# Fitting a nanobody to a PqqD family protein

How does a binder grip a greasy patch surrounded by negative charge? Covering hydrophobic side chains releases water and is generally favorable, but covering a carboxylate is costly unless it receives a new polar partner. This site, on a PqqD family protein from Sphingomonadaceae, mixes both kinds of surface across helices and loops.

Target sequence: MTNKFQRADGVFDAPLYEATVLLSVETSRYHELNDVGARVWALLDVPKSSDELVAILAAEFEVTPEDCRADIDMFLASLRHRKLIREL

Starting nanobody: QVQLQESGGGLVQSGGSLRLSCAASRNAIRNLDVGWYRQAPGNQRELVASITKGGSTNYVDSVKGRFTISRDIAENTVYLQMNSLNPEDTAVYYCKGTLSLVVRTLDYWGKGTQVTVSS

In silico complex, binder last:
Amino acid sequence: MTNKFQRADGVFDAPLYEATVLLSVETSRYHELNDVGARVWALLDVPKSSDELVAILAAEFEVTPEDCRADIDMFLASLRHRKLIREL
Amino acid sequence: QVQLQESGGGLVQSGGSLRLSCAASRNAIRNLDVGWYRQAPGNQRELVASITKGGSTNYVDSVKGRFTISRDIAENTVYLQMNSLNPEDTAVYYCKGTLSLVVRTLDYWGKGTQVTVSS
């Protein structure tokens, strides 16, 4: 149970077909998100903890929190590594 | 947990048709990529047809033009319409649902339904 995460400054999102693309001004790179990743990004419009994200996504996709926790934690770590989010 | 249940199998004469149904628990069908697989005795289970949650379909060559996969979100079900059946189509047919999370995928299998095509 960690601190909350929020979107980093200078990251823009845009739809591309059925996906969401994030563009980082800092790195000049884009990152495509699948629909689940885009849902996580949408939920981070306000800061949320991994526990909050797990609870929401497990209910929406009808999986156990245990099944989705590792997936969400890996995703958040990846976003943080790419400087797309920061931990408060 | 998502549960998948197949139905619609049975005995049919060569040249006949059957429609298989794969019903998902709750509202899960909208979130799944779904494939129909079949397994005859002594053989490996093989993909027959698939439909992504975005609606793209794929078929193996042996069934193209004869089988049609479709999704009905309102009925929470994926169908396999099988026309022009021949004895080589005899097998247990399985529905597989795949949920793609951000990094991982989760697979769900139905218990199977027998299709028997007599000559």

All structures and binding outcomes here come from computation, not experiment. Numbering runs sequentially along each chain rather than following an antibody scheme.

Initially, the nanobody's CDR3 loop lies against the target's V36, F61, C68, D71 and F75. In CDR1, R26 forms a salt bridge with target E62, while K53 in CDR2 pairs with target D35. Every mutation is in the nanobody, and each variant is built on and compared with the current lead, beginning with this design.

## Y108M

Y108 in CDR3 only grazes target V63. The predicted call on Y108M: no real difference. Methionine finds no lasting contact, and binder V103 loses its packing on target M74. The tyrosine apparently contributes little, and the starting design remains the lead.

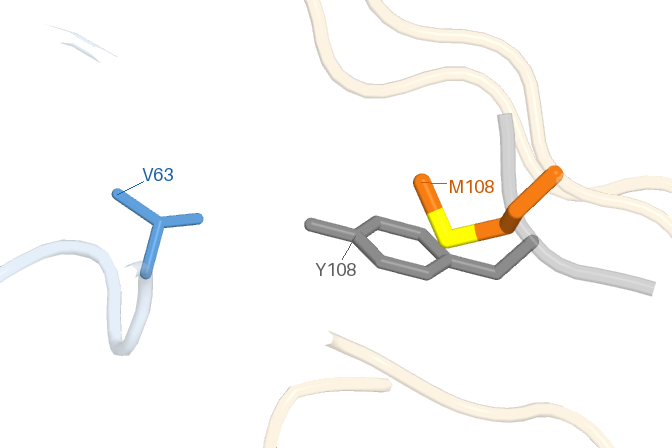
Y108M beside target V63, with the old side chain in gray, the new one in orange and target residues in blue. Each close-up shows one of several predicted models, with close polar atoms joined by dashes; the text counts only contacts that most of the models share.

## V103K

V103 in CDR3 hydrogen-bonds through its backbone to target D71 and rests on M74. In summary, V103K is a predicted improvement and becomes the current lead. Lysine keeps both contacts and also reaches target F75. Its long hydrocarbon stem may supply enough packing to outweigh the like charge of nearby target R82.

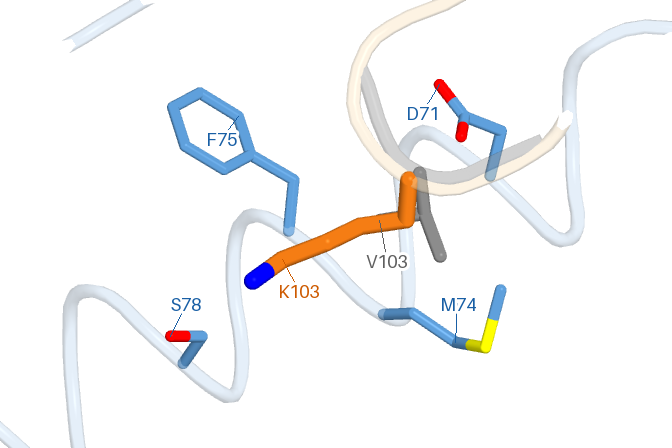
V103K with target D71, M74, F75 and S78.

## V102L

V102 in CDR3 sits against target V36, G37 and F75, its backbone bonded to D71. One would expect V102L to bind more tightly than the current lead, and it is carried forward. Leucine keeps the backbone bond and packs against target V36, V40, D71, I72 and F75. The extra carbon probably lets it fill more of this hydrophobic pocket between helices.

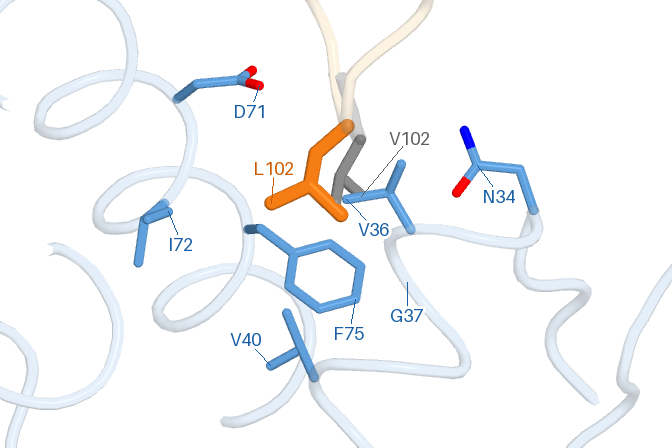
V102L among target N34, V36, G37, V40, D71, I72 and F75.

## R104G

R104 in CDR3 hydrogen-bonds to the backbone of target D67, packs on D71 and bonds to D71 through its own backbone. For R104G, the predicted call is far worse, and arginine stays. No reliable bound structure emerges. Glycine presumably both forfeits the side-chain contacts with these acidic residues and loosens the loop.

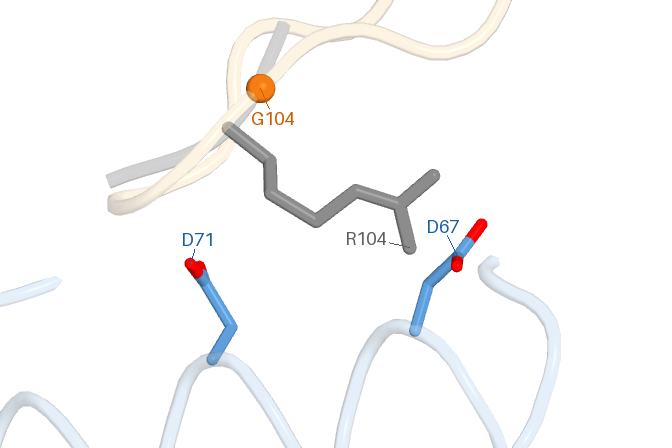
R104G beside target D67 and D71.

## S100N/L106F

In CDR3, S100 brushes target N34 and V36, while L106 lies on V63 and D67. The modelled summary for S100N/L106F is an improvement, giving a new lead. N100 remains peripheral, and F106 packs on D67 alone. Elsewhere, binder L101 gains contact with target V36 and D71, and binder R104 with target M74. The loop may be seated better, but neither mutation can be credited separately.

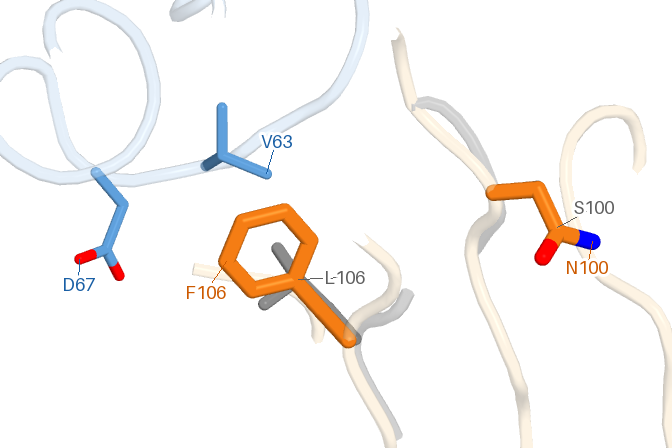
L106F and S100N, with target V63 and D67.

## A28R

A28 in CDR1 makes only glancing contact with target E62. A28R would be expected to bind more weakly than the current lead, so it is dropped. Arginine gains a salt bridge, packing and a backbone hydrogen bond with E62. However, the binder's framework residues V2 and S25 lose their hydrogen bonds to that glutamate, and R26 loses its packing there. An attractive charge pair seems to displace a better arrangement.

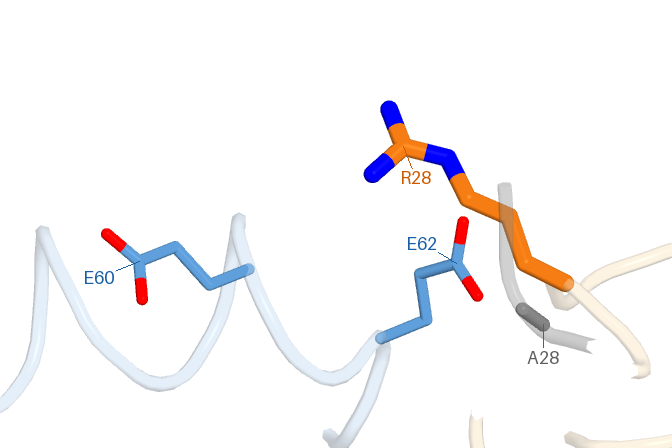
A28R near target E60 and E62.

## L32Y

L32 in CDR1 has no consistent contact with the target. The computed call on L32Y: about the same, leaving the lead unchanged. Tyrosine hydrogen-bonds to the backbone of target F61, and a little packing appears elsewhere, but binder R104 loses its hydrogen bond and salt bridge to target D67. Gains and losses plausibly cancel.

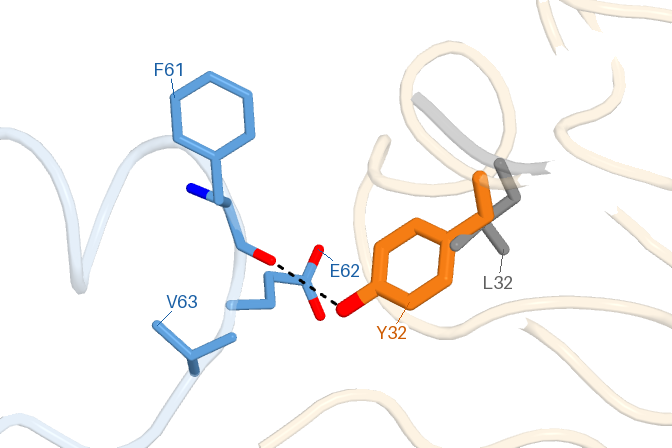
L32Y beside target F61, E62 and V63.

## L102A

Binder L102 occupies the pocket lined by target V36, V40, I72 and F75. In summary, L102A is a large predicted setback, and leucine is retained. The variant cannot be placed on the target with confidence. A methyl group probably leaves the pocket mostly empty, consistent with the earlier preference for leucine over valine.

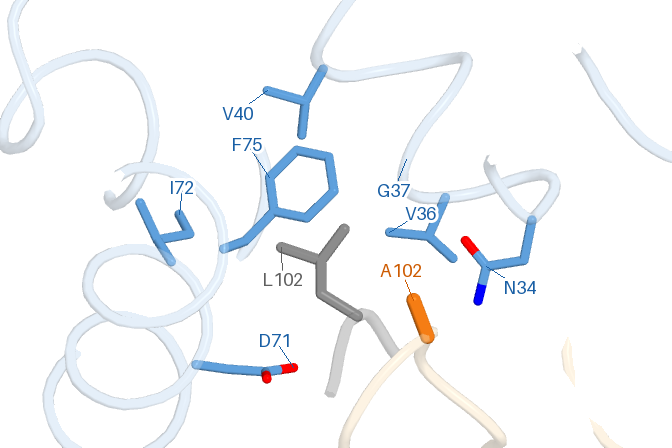
L102A, laid onto the earlier design's pose, with target N34, V36, G37, V40, D71, I72 and F75.

## N27K/G54N/L101F

N27 in CDR1 bonds through its backbone to target E62, and G54 in CDR2 has no steady partner. L101 in CDR3 packs on target V36, F61 and D71, with a backbone bond to N34. One would expect N27K/G54N/L101F to bind more tightly, and it becomes the current lead.

K27 keeps the backbone bond, and N54 adds a hydrogen bond and packing with target E18. F101 preserves leucine's contacts and extends to target L57, V63, C68 and I72, although binder K103 and R104 shed some contacts. The ring plausibly fills a broad hydrophobic hollow, but the gain belongs to the mutations as a group.

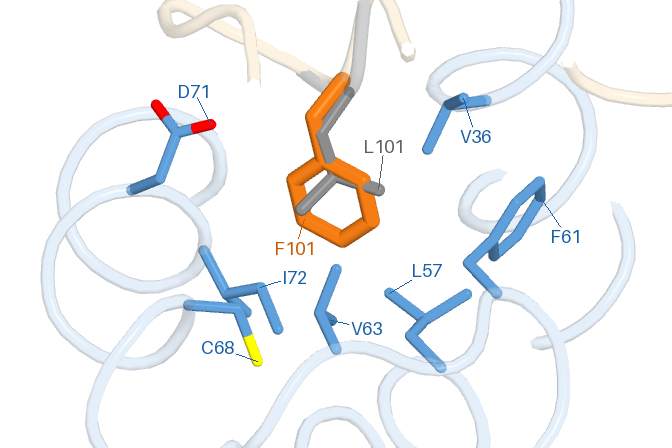
L101F among target V36, L57, F61, V63, C68, D71 and I72.

## A28N/F101M/K103N

Binder A28 skims target E62, F101 fills the hollow, and K103 now holds target D71 only through its backbone. The predicted call on A28N/F101M/K103N: worse, so none is kept. N28 packs on E62, and N103 adds a hydrogen bond to D71 and touches target M74. M101 packs only on target V36 and F61, while binder V2 and S25 again lose their bonds to E62. Either loss could explain the decline.

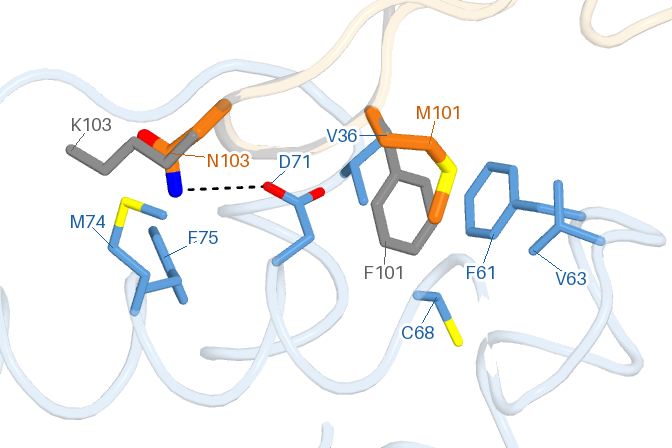
F101M and K103N with target V36, F61, V63, C68, D71, M74 and F75.

## N31R/F101V

N31 in CDR1 leans on target F61, which binder F101 also touches. The modelled summary for N31R/F101V is a severe setback, and the lead stands. No credible complex is obtained. Valine may be too short for the hollow, or arginine may crowd F61; this pair cannot distinguish the two.

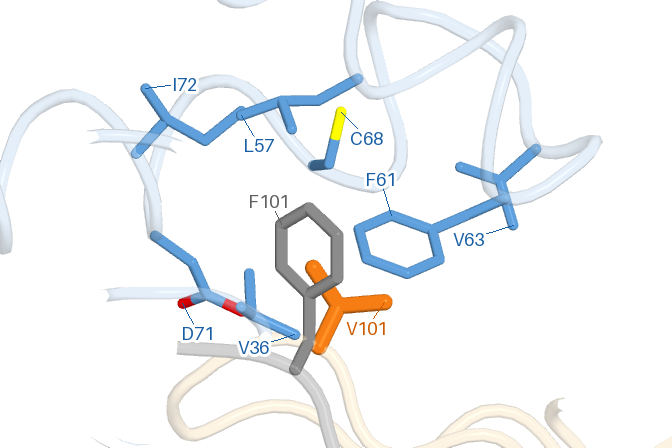
F101V with target V36, L57, F61, V63, C68, D71 and I72.

## F106Y

Binder F106 now rests on target V63 and D67. F106Y should, by prediction, bind about as tightly as the current lead, which stays. Tyrosine hydrogen-bonds to the backbone of D67 but no longer packs on V63, and binder R104 loses its own bond to that backbone. The hydroxyl seems to trade one interaction for another.

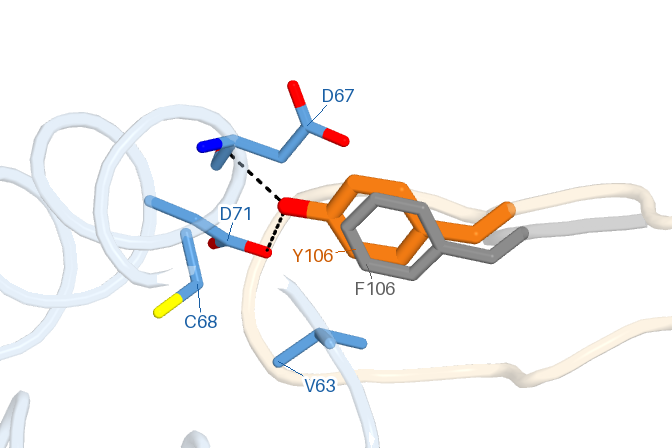
F106Y near target V63, D67, C68 and D71.

## L99I/N100K/L102F

In CDR3, L99 packs on target F61, N100 grazes N34 and V36, and L102 sits in its pocket. The computed call on L99I/N100K/L102F: much worse, and all are discarded. The model gives no trustworthy binding position. Phenylalanine may overfill the pocket, though the other mutations could also be responsible.

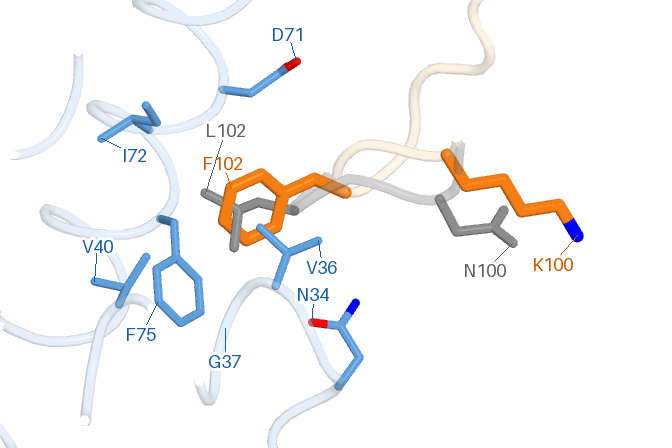
L102F and N100K with target N34, V36, G37, V40, D71, I72 and F75.

## F101I

Binder F101 spans the hollow formed by target V36, L57, F61, V63, C68 and I72. In summary, F101I is a large predicted setback, so phenylalanine remains. The bound arrangement becomes uncertain. Leucine has the same size as isoleucine and was accommodated in earlier leads, which suggests that shape matters. Isoleucine, like valine, branches next to the backbone, where it may clash or distort the loop.

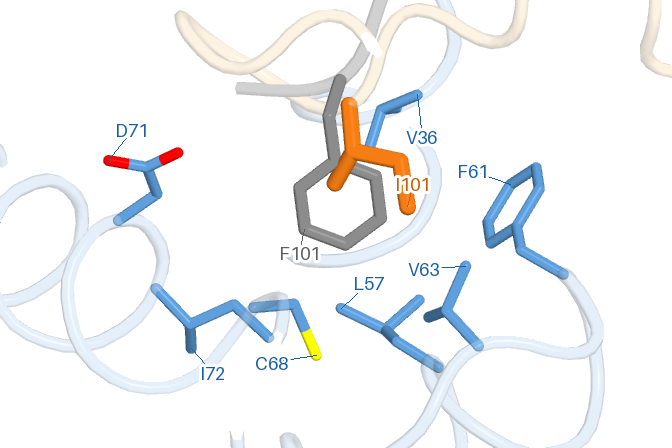
F101I among target V36, L57, F61, V63, C68, D71 and I72.

## N100G

Binder N100 has only slight contact with target N34 and V36. One would expect N100G to bind more weakly, and it is not adopted. Glycine still brushes V36, but binder F101 loses target V63 and binder L102 loses target V40. Added backbone flexibility may unsettle these neighbors, so even a peripheral residue can matter.

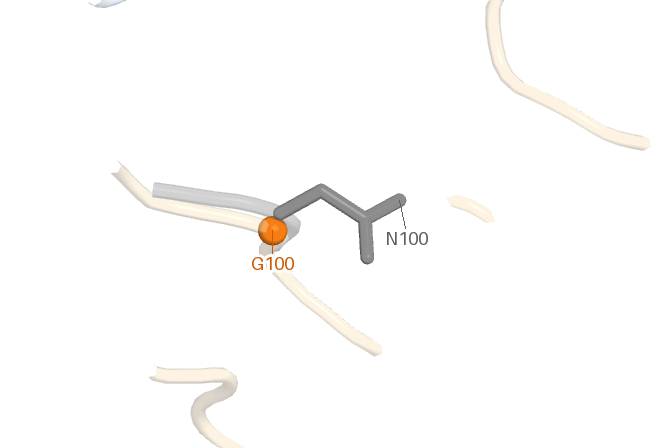
N100G, with no target residue close enough to be drawn.

## L102E/Y108L

Binder L102 packs among target V36, V40, I72 and F75 beside D71, while Y108 skirts target E62 and V63. The predicted call on L102E/Y108L: far worse, and the lead is unchanged. No dependable complex results. Glutamate is the likelier cause, since it would bury a negative charge beside an aspartate and position 108 tolerated methionine, but it is not tested alone.

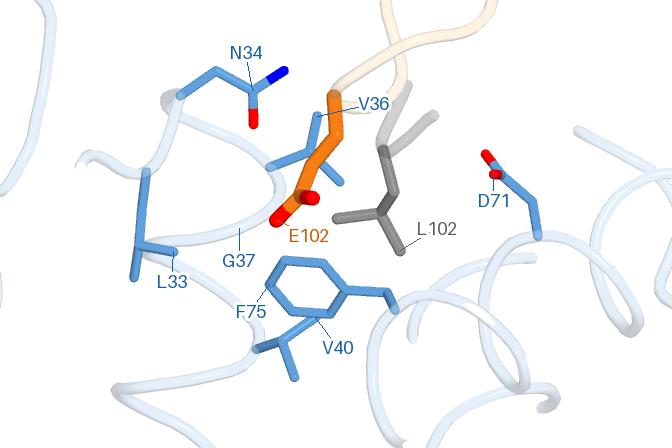
L102E, laid onto the earlier design's pose, with target L33, N34, V36, G37, V40, D71 and F75.

## A28Y/K103Y/Y108W

Binder A28 and Y108 sit at the fringe near target E62, and K103 bonds through its backbone to target D71. The modelled summary for A28Y/K103Y/Y108W is a setback, so it is set aside. Y28 packs on target E60 and E62, Y103 on D71, M74 and F75, and W108 on V63. Yet binder V2 and K27 lose backbone bonds to E62, and binder F101 loses contact with V63. The added bulk may disrupt more than it contributes, with no single mutation clearly to blame.

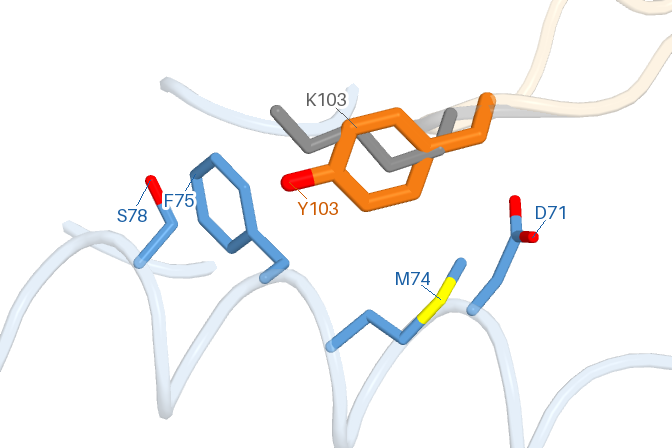
K103Y with target D71, M74, F75 and S78.

## The resulting design

The best design overall carries N27K/G54N/S100N/L101F/V102L/V103K/L106F. It is predicted to bind far better than the starting nanobody, with a confidently modelled interface.

Final sequence: QVQLQESGGGLVQSGGSLRLSCAASRKAIRNLDVGWYRQAPGNQRELVASITKNGSTNYVDSVKGRFTISRDIAENTVYLQMNSLNPEDTAVYYCKGTLNFLKRTFDYWGKGTQVTVSS

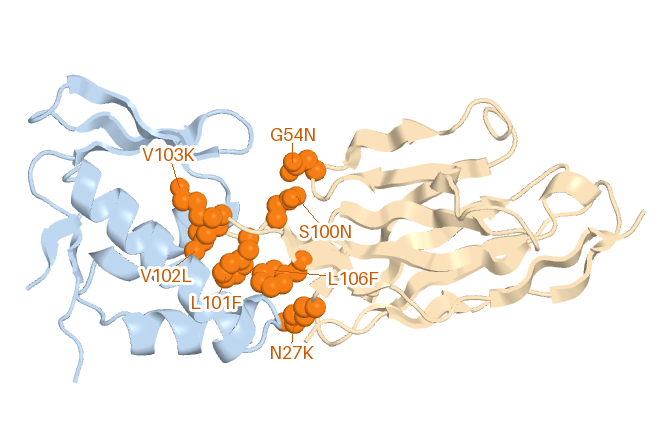
The final complex, with the target in pale blue, the binder in pale orange and side chains that differ from the start as orange spheres.

## What this target wants

The predictions favor a hydrophobic core supplied by CDR3: phenylalanine at binder position 101 for the broad hollow, and leucine at 102 for the adjoining pocket. Alongside them, the backbone of binder residues 102 to 104 holds target D71. Arginine is favored at 104, lysine at 103 and a residue such as asparagine at 100, while 106 accepts phenylalanine or tyrosine. Binder L99 and N31 cover target F61.

Around this core, the favored design gives the target's acids polar partners. Binder V2, S25, R26 and K27 engage target E62, binder K53 pairs with target D35, and binder N54 bonds to target E18.

The predictions argue against isoleucine at binder position 101, alanine at 102 and glycine at 100 or 104. Combined mutations also cast doubt on valine or methionine at 101 and phenylalanine or glutamate at 102. Position 28 seems best left small, since every variant enlarging it loses existing hydrogen bonds to target E62 and is predicted to bind more weakly.